# Side-chain replacements in a minibinder against a fungal F-box protein

The target was an F-box domain-containing protein from Mycena sanguinolenta, possibly a single domain of it. Its binding site combined a helix, largely hydrophobic strands and the neighbouring loops.

Target sequence: MSLSNSPIRALLVDPVEEVVRIDAQIAEIELALSQLKEKRALLQAPIDAHKALVSPMRLVPQEILQAIFLSCLPSQHNALIDFNEAPLLLGRVCRHWRSVAYSTPILWSSMHIPPLPERSALPHVLLKQERLVAAWLERSTTCPLSISLFDGFNHATSNPNLGKHLLIL

Starting binder: DEEEEEELEDEYLARIFKLILEALRKKKRKKATLKLAKELLKIAKEAGSPKAAKAIEEFLKEYEEEIEEEEEE

Structure prediction before any mutation:
Amino acid sequence: MSLSNSPIRALLVDPVEEVVRIDAQIAEIELALSQLKEKRALLQAPIDAHKALVSPMRLVPQEILQAIFLSCLPSQHNALIDFNEAPLLLGRVCRHWRSVAYSTPILWSSMHIPPLPERSALPHVLLKQERLVAAWLERSTTCPLSISLFDGFNHATSNPNLGKHLLIL
Amino acid sequence: DEEEEEELEDEYLARIFKLILEALRKKKRKKATLKLAKELLKIAKEAGSPKAAKAIEEFLKEYEEEIEEEEEE
């Protein structure tokens, strides 16, 4: 196990190749950091909102909170199965918001089912998506549904506005 | 490998479409459920997904019988 600590091996390392490896590692860390910062910002925004309104939010009628939740839904496409967007995001703020969101069927009355990703049709990814769809449909109770699908599932664009809309009343 | 991926996609589509159709059946929307089943069958055939297509055809057969029984009451 001393091969990695050998001075001779260190002397054989090409500095140019080592810089390239370090730059690649830096790029990976920067990507991970960016993703964590985005996730933190998404989590922090509802936390900050909750802290600022904790006492007043206990006094706010549930109907007002539900209206706020409705305003968080996308306006130009059906809701994505994405924990960084409403309605899934709303359940990540706190238990109270999750309880209200999960019991507000209109929030779950629209969804976009994305095409299968070309590189990651792994069984556990497919199973997770199936479970999310099942939960979404359950939460919609008796509300009319708006469901959109990408046409053909053939590595088409991931833009939800280009998907085929299946309006269900 | 590609055949295994296509089989997984077919099974996924079958399960997803079945979930959607069952949810509509529970909402008791006869016309909407039949319309959606026909649209999903078209999508399954275009995607080359025979298990999904078969699942929808079986749903249609069962559901059409259910509707006929309700109308006889």
């Amino acid at each position: 196990m001393s091969l990695s600590n050998s001075p001779i091996r260190a002397l054989l390392v090409d500095p140019v190749e080592e810089v390239v490896r370090i730059d690649a590692q830096i790029a990976e860390i920067e990507l991970a950091l960016s993703q964590l910062k985005e996730k933190r910002a998404l989590l922090q925004a509802p936390i900050d909102a909750h802290k600022a309104l904790v006492s007043p939010m206990r006094l706010v009628p549930q109907e007002i909170l539900q209206a706020i939740f409705l305003s968080c839904l996308p306006s130009q496409h059906n809701a994505l199965i994405d924990f960084n967007e409403a309605p899934l995001l709303l359940g990540r703020v706190c238990r109270h918001w999750r309880s209200v969101a999960y019991s507000t069927p209109i929030l779950w009355s629209s969804m976009h089912i994305p095409p299968l990703p070309e590189r990651s049709a792994l069984p556990h990814v497919l199973l997770k998506q199936e479970r999310l769809v099942a939960a979404w449909l359950e939460r919609s109770t008796t509300c009319p549904l708006s469901i959109s699908l990408f046409d053909g599932f053939n590595h088409a664009t991931s833009n939800p506005n280009l998907g085929k809309h299946l309006l269900i009343l | 490998d590609e055949e295994e991926e296509e089989e997984l996609e077919d099974e996924y589509l079958a399960r997803i479409f079945k979930l959607i159709l069952e949810a509509l059946r529970k909402k008791k929307r006869k016309k909407a459920t039949l319309k959606l089943a026909k649209e999903l069958l078209k999508i399954a055939k275009e995607a080359g997904s025979p298990k999904a297509a078969k699942a929808i055809e079986e749903f249609l057969k069962e559901y059409e019988e259910e509707i006929e029984e309700e109308e006889e009451e």

The binder had 73 residues, so every residue numbered above 100 here belongs to the target. The binder's first helix laid Tyr12, Ile16, Leu19, Ile20 and Ala23 along the site, while its second helix reached the target's C-terminal end.

All structures and outcomes were computed predictions, untested by experiment. Each mutant was made from, and compared with, the best design so far, called the reference.

## R15F/E46L

R15F/E46L modified the binder, and its predicted affinity fell. Arg15 had formed a salt bridge with target Glu130, which phenylalanine cannot do, while Glu46 had sat near the like charge of Asp151. Losing the bridge may have outweighed any relief of repulsion, but the mutant could not be placed reliably.

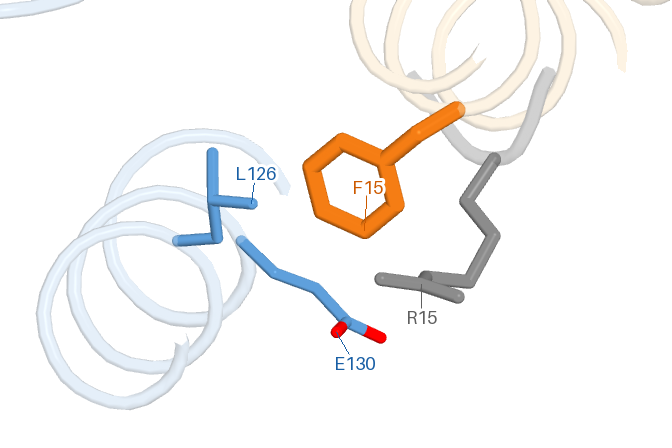
R15F is shown with the old side chain in gray, the new one in orange, and target Leu126 and Glu130 in blue. The close-ups each come from a single predicted structure, whose polar contacts are dashed; the text goes by what most predictions agree on, which may be fewer bonds.

## I20E/E39M

With I20E/E39M, the modelled complex seemed more loosely bound. Ile20 had rested against target Ile147, and Glu39 had paired with Lys164. No dependable arrangement emerged, but either a charge on a hydrophobic surface or the missing salt bridge could have been costly.

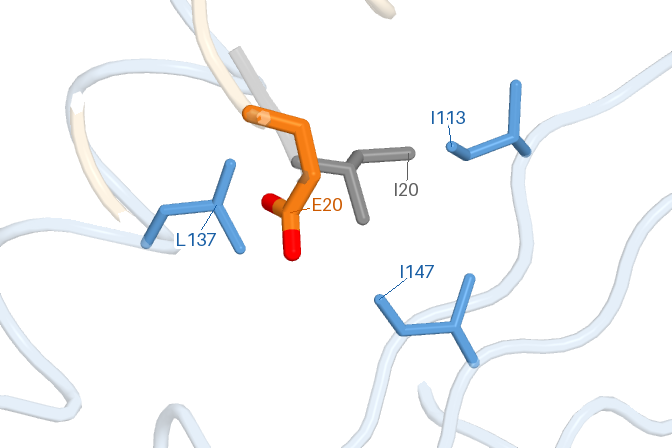
I20E is laid onto the earlier design's pose, beside target Ile113, Leu137 and Ile147.

## L13K/A32K

Given L13K/A32K, binding was expected to improve. Lys13 kept leucine's contact with target Phe153, and Lys32 lay against Leu169, which alanine had only grazed. Lysine's long hydrocarbon stem can cover such residues while its charge stays in water. Elsewhere, binder Tyr12 gained a hydrogen bond to the Pro114 backbone, and Arg29 lost one to the Leu169 backbone. Both replacements entered the reference, their separate effects unknown.

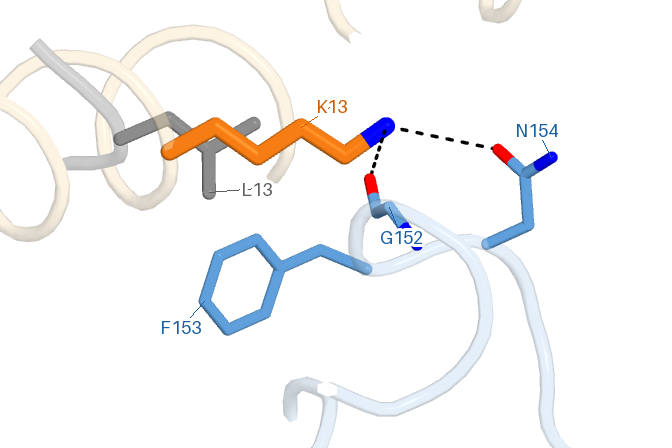
L13K is shown with target Gly152, Phe153 and Asn154.

## E5M

Under E5M, the predicted interaction was essentially unaffected. Glu5 had skimmed target Glu118 and Ser120, whereas methionine settled against Ala121. Binder Ile20 meanwhile lost contact with Ile113, perhaps offsetting that peripheral gain. The reference kept Glu5.

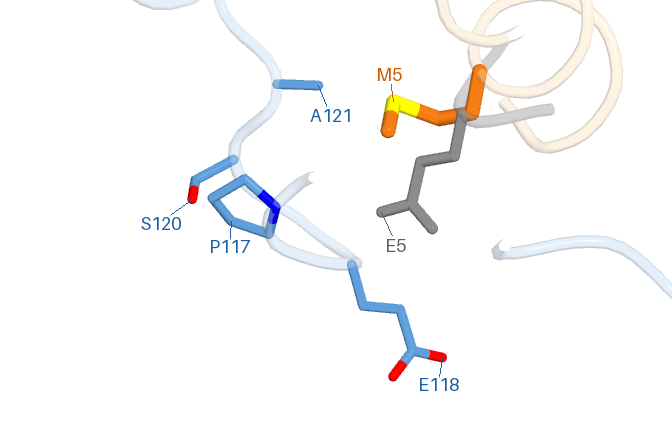
E5M appears beside target Glu118, Ser120 and Ala121.

## E9S/Y12F

The predicted affinity of E9S/Y12F came out far behind the reference. Glu9 had touched target Leu116 and hydrogen-bonded to His155. Tyr12 had bonded to the Pro114 backbone while nestling among Pro115, Leu116 and Leu126. Serine's shorter reach and phenylalanine's missing hydroxyl could have removed those bonds, though the mutant's placement was too uncertain to tell.

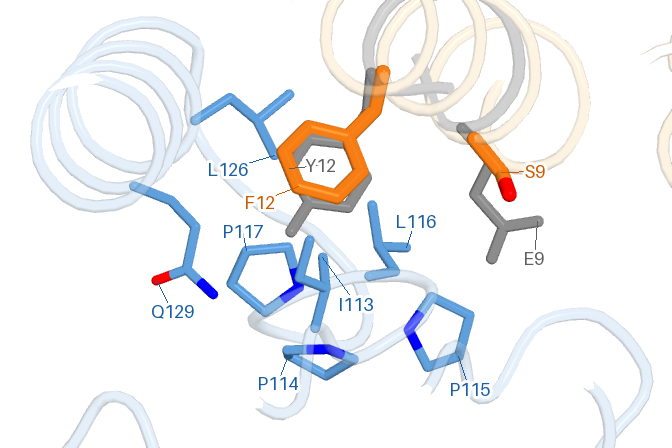
Y12F and E9S are shown with target Pro114, Pro115, Leu116 and Leu126.

## E9M/A23G

The computed effect of E9M/A23G on affinity was detrimental. Methionine could not reproduce Glu9's polar contact with target His155. Glycine removed the methyl group that had met Leu137, and it also tends to destabilize helices. Without a trustworthy structure, either explanation remained possible.

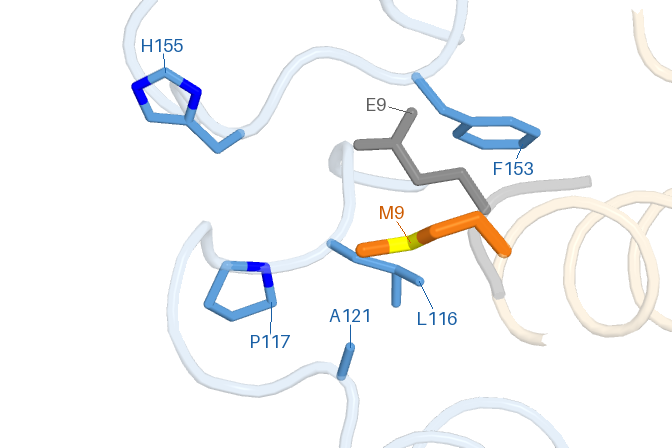
E9M is drawn with target Leu116, Phe153 and His155.

## K27R/I43T

Through K27R/I43T, the binder's predicted affinity rose sharply. Arg27 retained lysine's hydrogen bonds to the backbone of target Thr141 and Cys143 and its contact with Leu145. It added a bond to Ser140 and contact with Thr142, plausibly because its broad guanidinium group can serve several acceptors at once.

Thr43 gave up isoleucine's contact with His165 and only brushed Gly152. Binder Lys13 gained a bond to the Phe153 backbone, while Tyr12 lost its bond to Pro114. Neither replacement was tested alone, and both were carried forward.

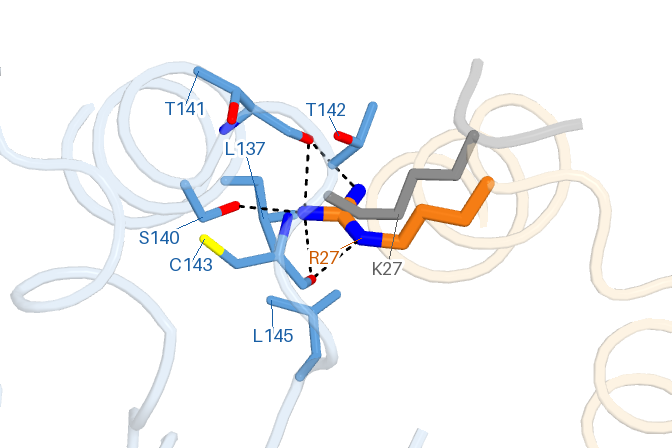
K27R is shown among target Ser140, Thr141, Thr142, Cys143 and Leu145.

## E9D/L36F

With E9D/L36F, the modelled complex seemed about as tightly bound. The shorter Asp9 lost the bond to target His155 and scarcely reached Leu116, while Phe36 lay on Leu167 as leucine had. Binder Tyr12 regained its bond to Pro114 as Lys13 lost its bond to Phe153, so gains and losses may have cancelled. Neither replacement was kept.

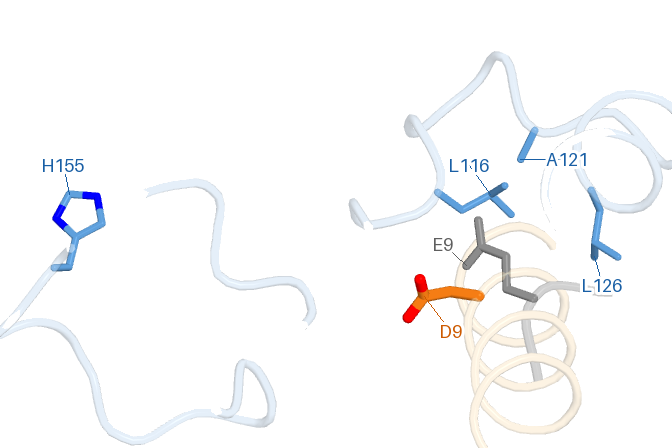
E9D appears with target Leu116 and His155.

## E9S/K32A

Given E9S/K32A, the expected binding was diminished. Ser9 still touched target Leu116 but made no bond to His155. Ala32 lost contact with Leu169, which binder Arg29 took up. Since the previous mutant had tolerated losing the His155 bond, that loss alone seemed an insufficient explanation, and removing Lys32 may have contributed.

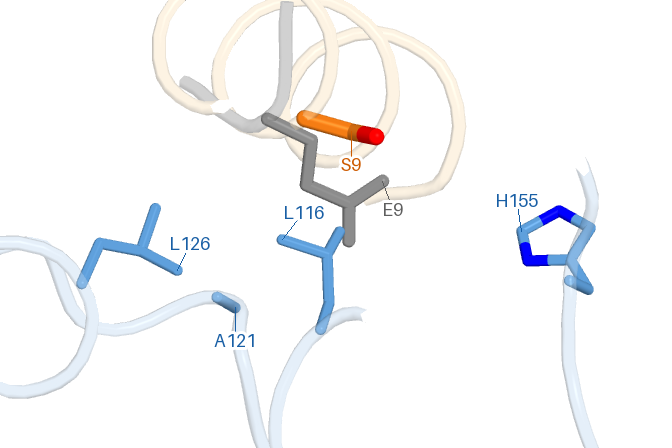
E9S is shown with target Leu116 and His155.

## Y12E/A47L

Under Y12E/A47L, interaction was predicted to be strongly disfavoured. Tyr12 had lain against target Leu116, Leu126, Gln129, Glu130 and Phe153, whereas Ala47 had hardly reached Asn154. Glutamate probably suited the ring's site poorly, bringing negative charge among hydrophobic residues and near Glu130. The mutant's position on the target remained unresolved.

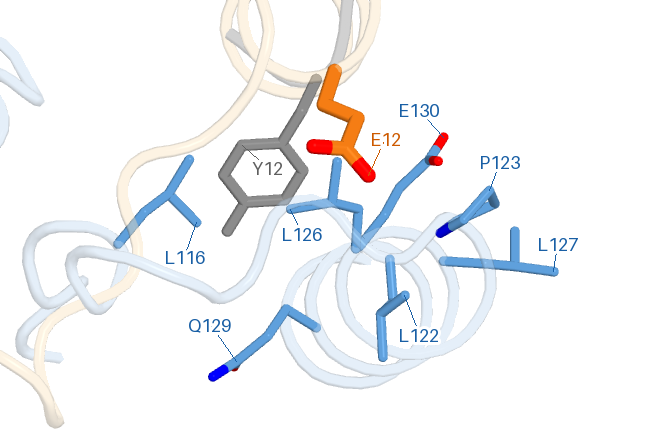
Y12E is overlaid on the earlier design's pose, with target Leu116, Leu126, Gln129 and Glu130.

## Y12E/L19F

Set against the reference, Y12E/L19F came out far behind in computed affinity. The tyrosine ring was again removed, and a bulkier residue replaced Leu19, which had touched target Ala134. No reliable complex emerged. Two large losses sharing Y12E implicated that replacement, although neither isolated it.

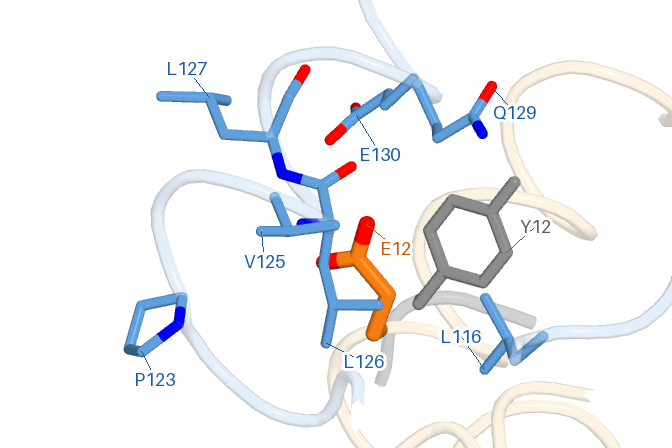
Y12E from this mutant is laid onto the earlier design's pose, near target Leu116, Leu126 and Glu130.

## I16L/R27E

The predicted effect of I16L/R27E on affinity was severely detrimental. Leu16 stayed on target Val133 and exchanged Glu130 for Ile113, while binder Ile20 left Ile147. Glu27 lost arginine's hydrogen bonds and merely grazed Pro144 and Leu145. A carboxylate cannot donate hydrogen bonds to backbone carbonyls, which offered a likely explanation.

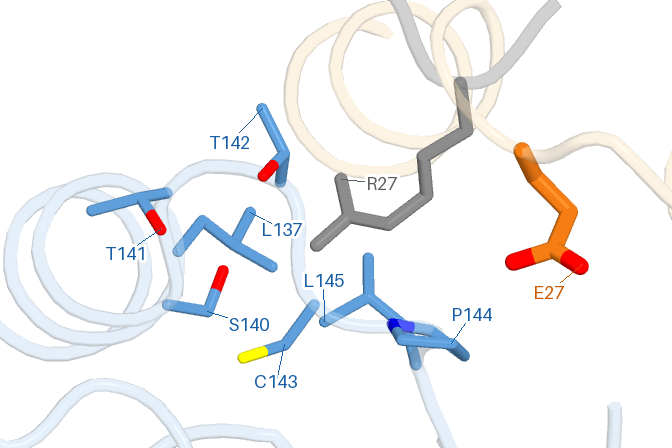
R27E is drawn with target Ser140, Thr141, Cys143, Pro144 and Leu145.

## L8K

L8K altered the binder, and its predicted affinity held steady. Leu8 had rested on target Pro123, whereas lysine only brushed Pro123 and Leu126. This suggested that the contact contributed little, and the reference was unchanged.

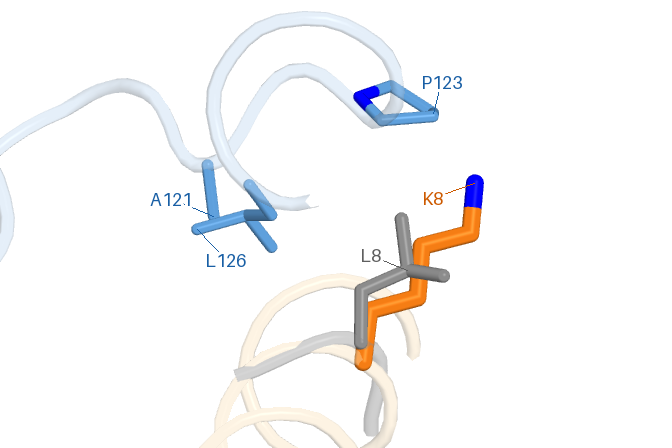
L8K appears beside target Ala121, Pro123 and Leu126.

## I20L/R27D

With I20L/R27D, the modelled complex seemed much more loosely bound. Asp27 made no lasting contact, and the binder shifted, with residue 20 moving from target Ile147 to Leu137 and Leu149. Binder Leu36 also left Leu167. An acid at position 27 had again accompanied a large loss, consistent with arginine anchoring this end of the helix, though I20L may have shared the blame.

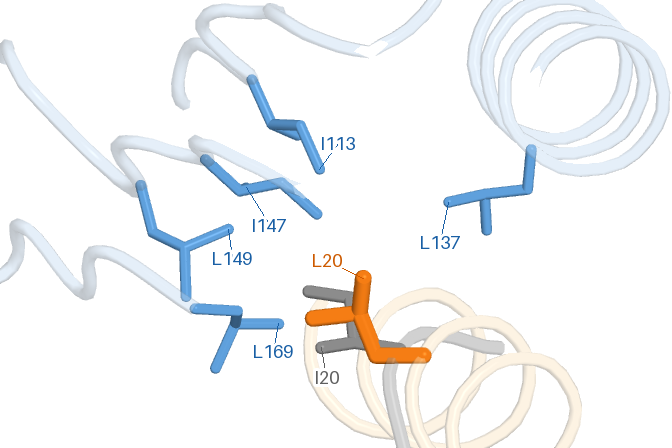
I20L is shown with target Leu137, Ile147 and Leu149.

## L8M

Given L8M, binding was expected to be about unaltered. Methionine preserved the hydrophobic contact with target Pro123, and binder Lys13 lost its bond to Phe153 without evident cost. Position 8 again appeared tolerant, and leucine stayed.

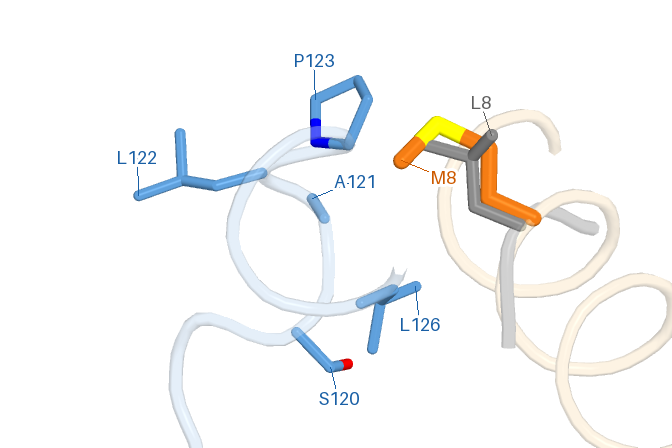
L8M is drawn with target Leu122, Pro123 and Leu126.

## E9Q

Under E9Q, the predicted interaction was favoured. Gln9 remained against target Leu116 and traded the hydrogen bond to His155 for one to the Leu116 backbone. Glutamine has glutamate's reach but can also donate a hydrogen bond, which probably suited this loop. Binder Tyr12 regained its bond to Pro114 and its contact with Pro115, and Glu11 met Leu126. The replacement was kept.

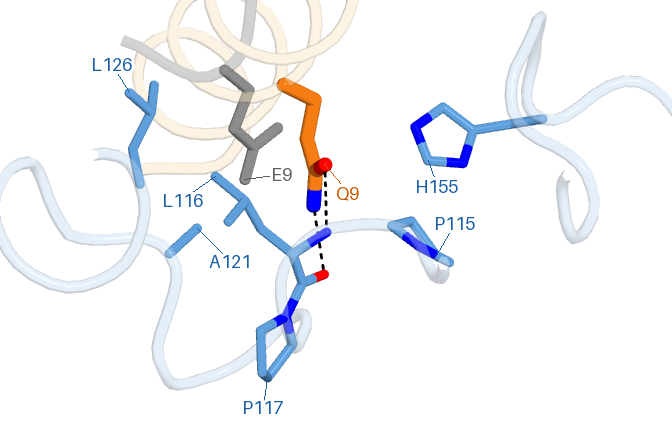
E9Q is shown with target Pro115, Leu116 and His155.

## The final design and what this target wanted

The best design was E9Q/L13K/K27R/A32K/I43T. It was predicted to bind far better than the start, with a confidently modelled interface.

Final binder: DEEEEEELQDEYKARIFKLILEALRKRKRKKKTLKLAKELLKTAKEAGSPKAAKAIEEFLKEYEEEIEEEEEE

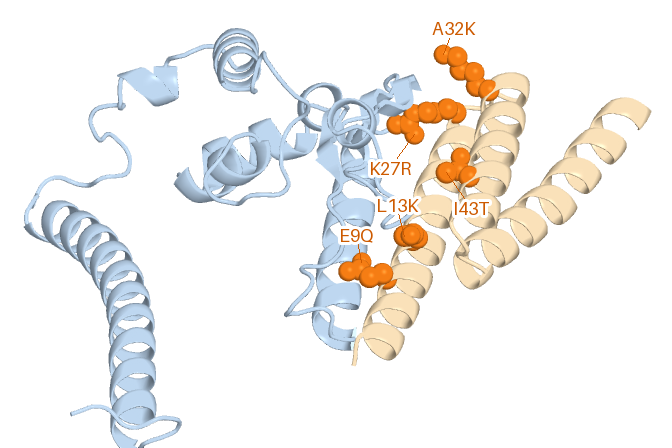
The whole final complex is shown with the target in pale blue, the binder in pale orange and the side chains that differ from the start as orange spheres.

The predictions favoured a first helix with a hydrophobic middle and hydrogen bonds to target loops on either side. On one side, Gln9 and Tyr12 supplied an amide and a hydroxyl-bearing ring to the loop around Pro114 and Leu116. On the other, Arg27 supplied a long hydrogen-bond donor to Ser140, Thr141 and Cys143. Between them, Ile16, Leu19, Ile20 and Ala23 covered nonpolar surface, Arg15 paired with Glu130, and Lys13 lay on Phe153.

Only Gln9 showed a benefit in isolation. Lys32 and Thr43 arrived in favourable pairs but made no clear contact in the final interface, while positions 5, 8 and 36 tolerated the replacements tried. The predictions argued most strongly against acids at positions 12 and 27 and against E9S/Y12F. They also disfavoured mutants that put a charge at position 20, removed Arg15 or placed glycine at position 23, each of which carried a second replacement.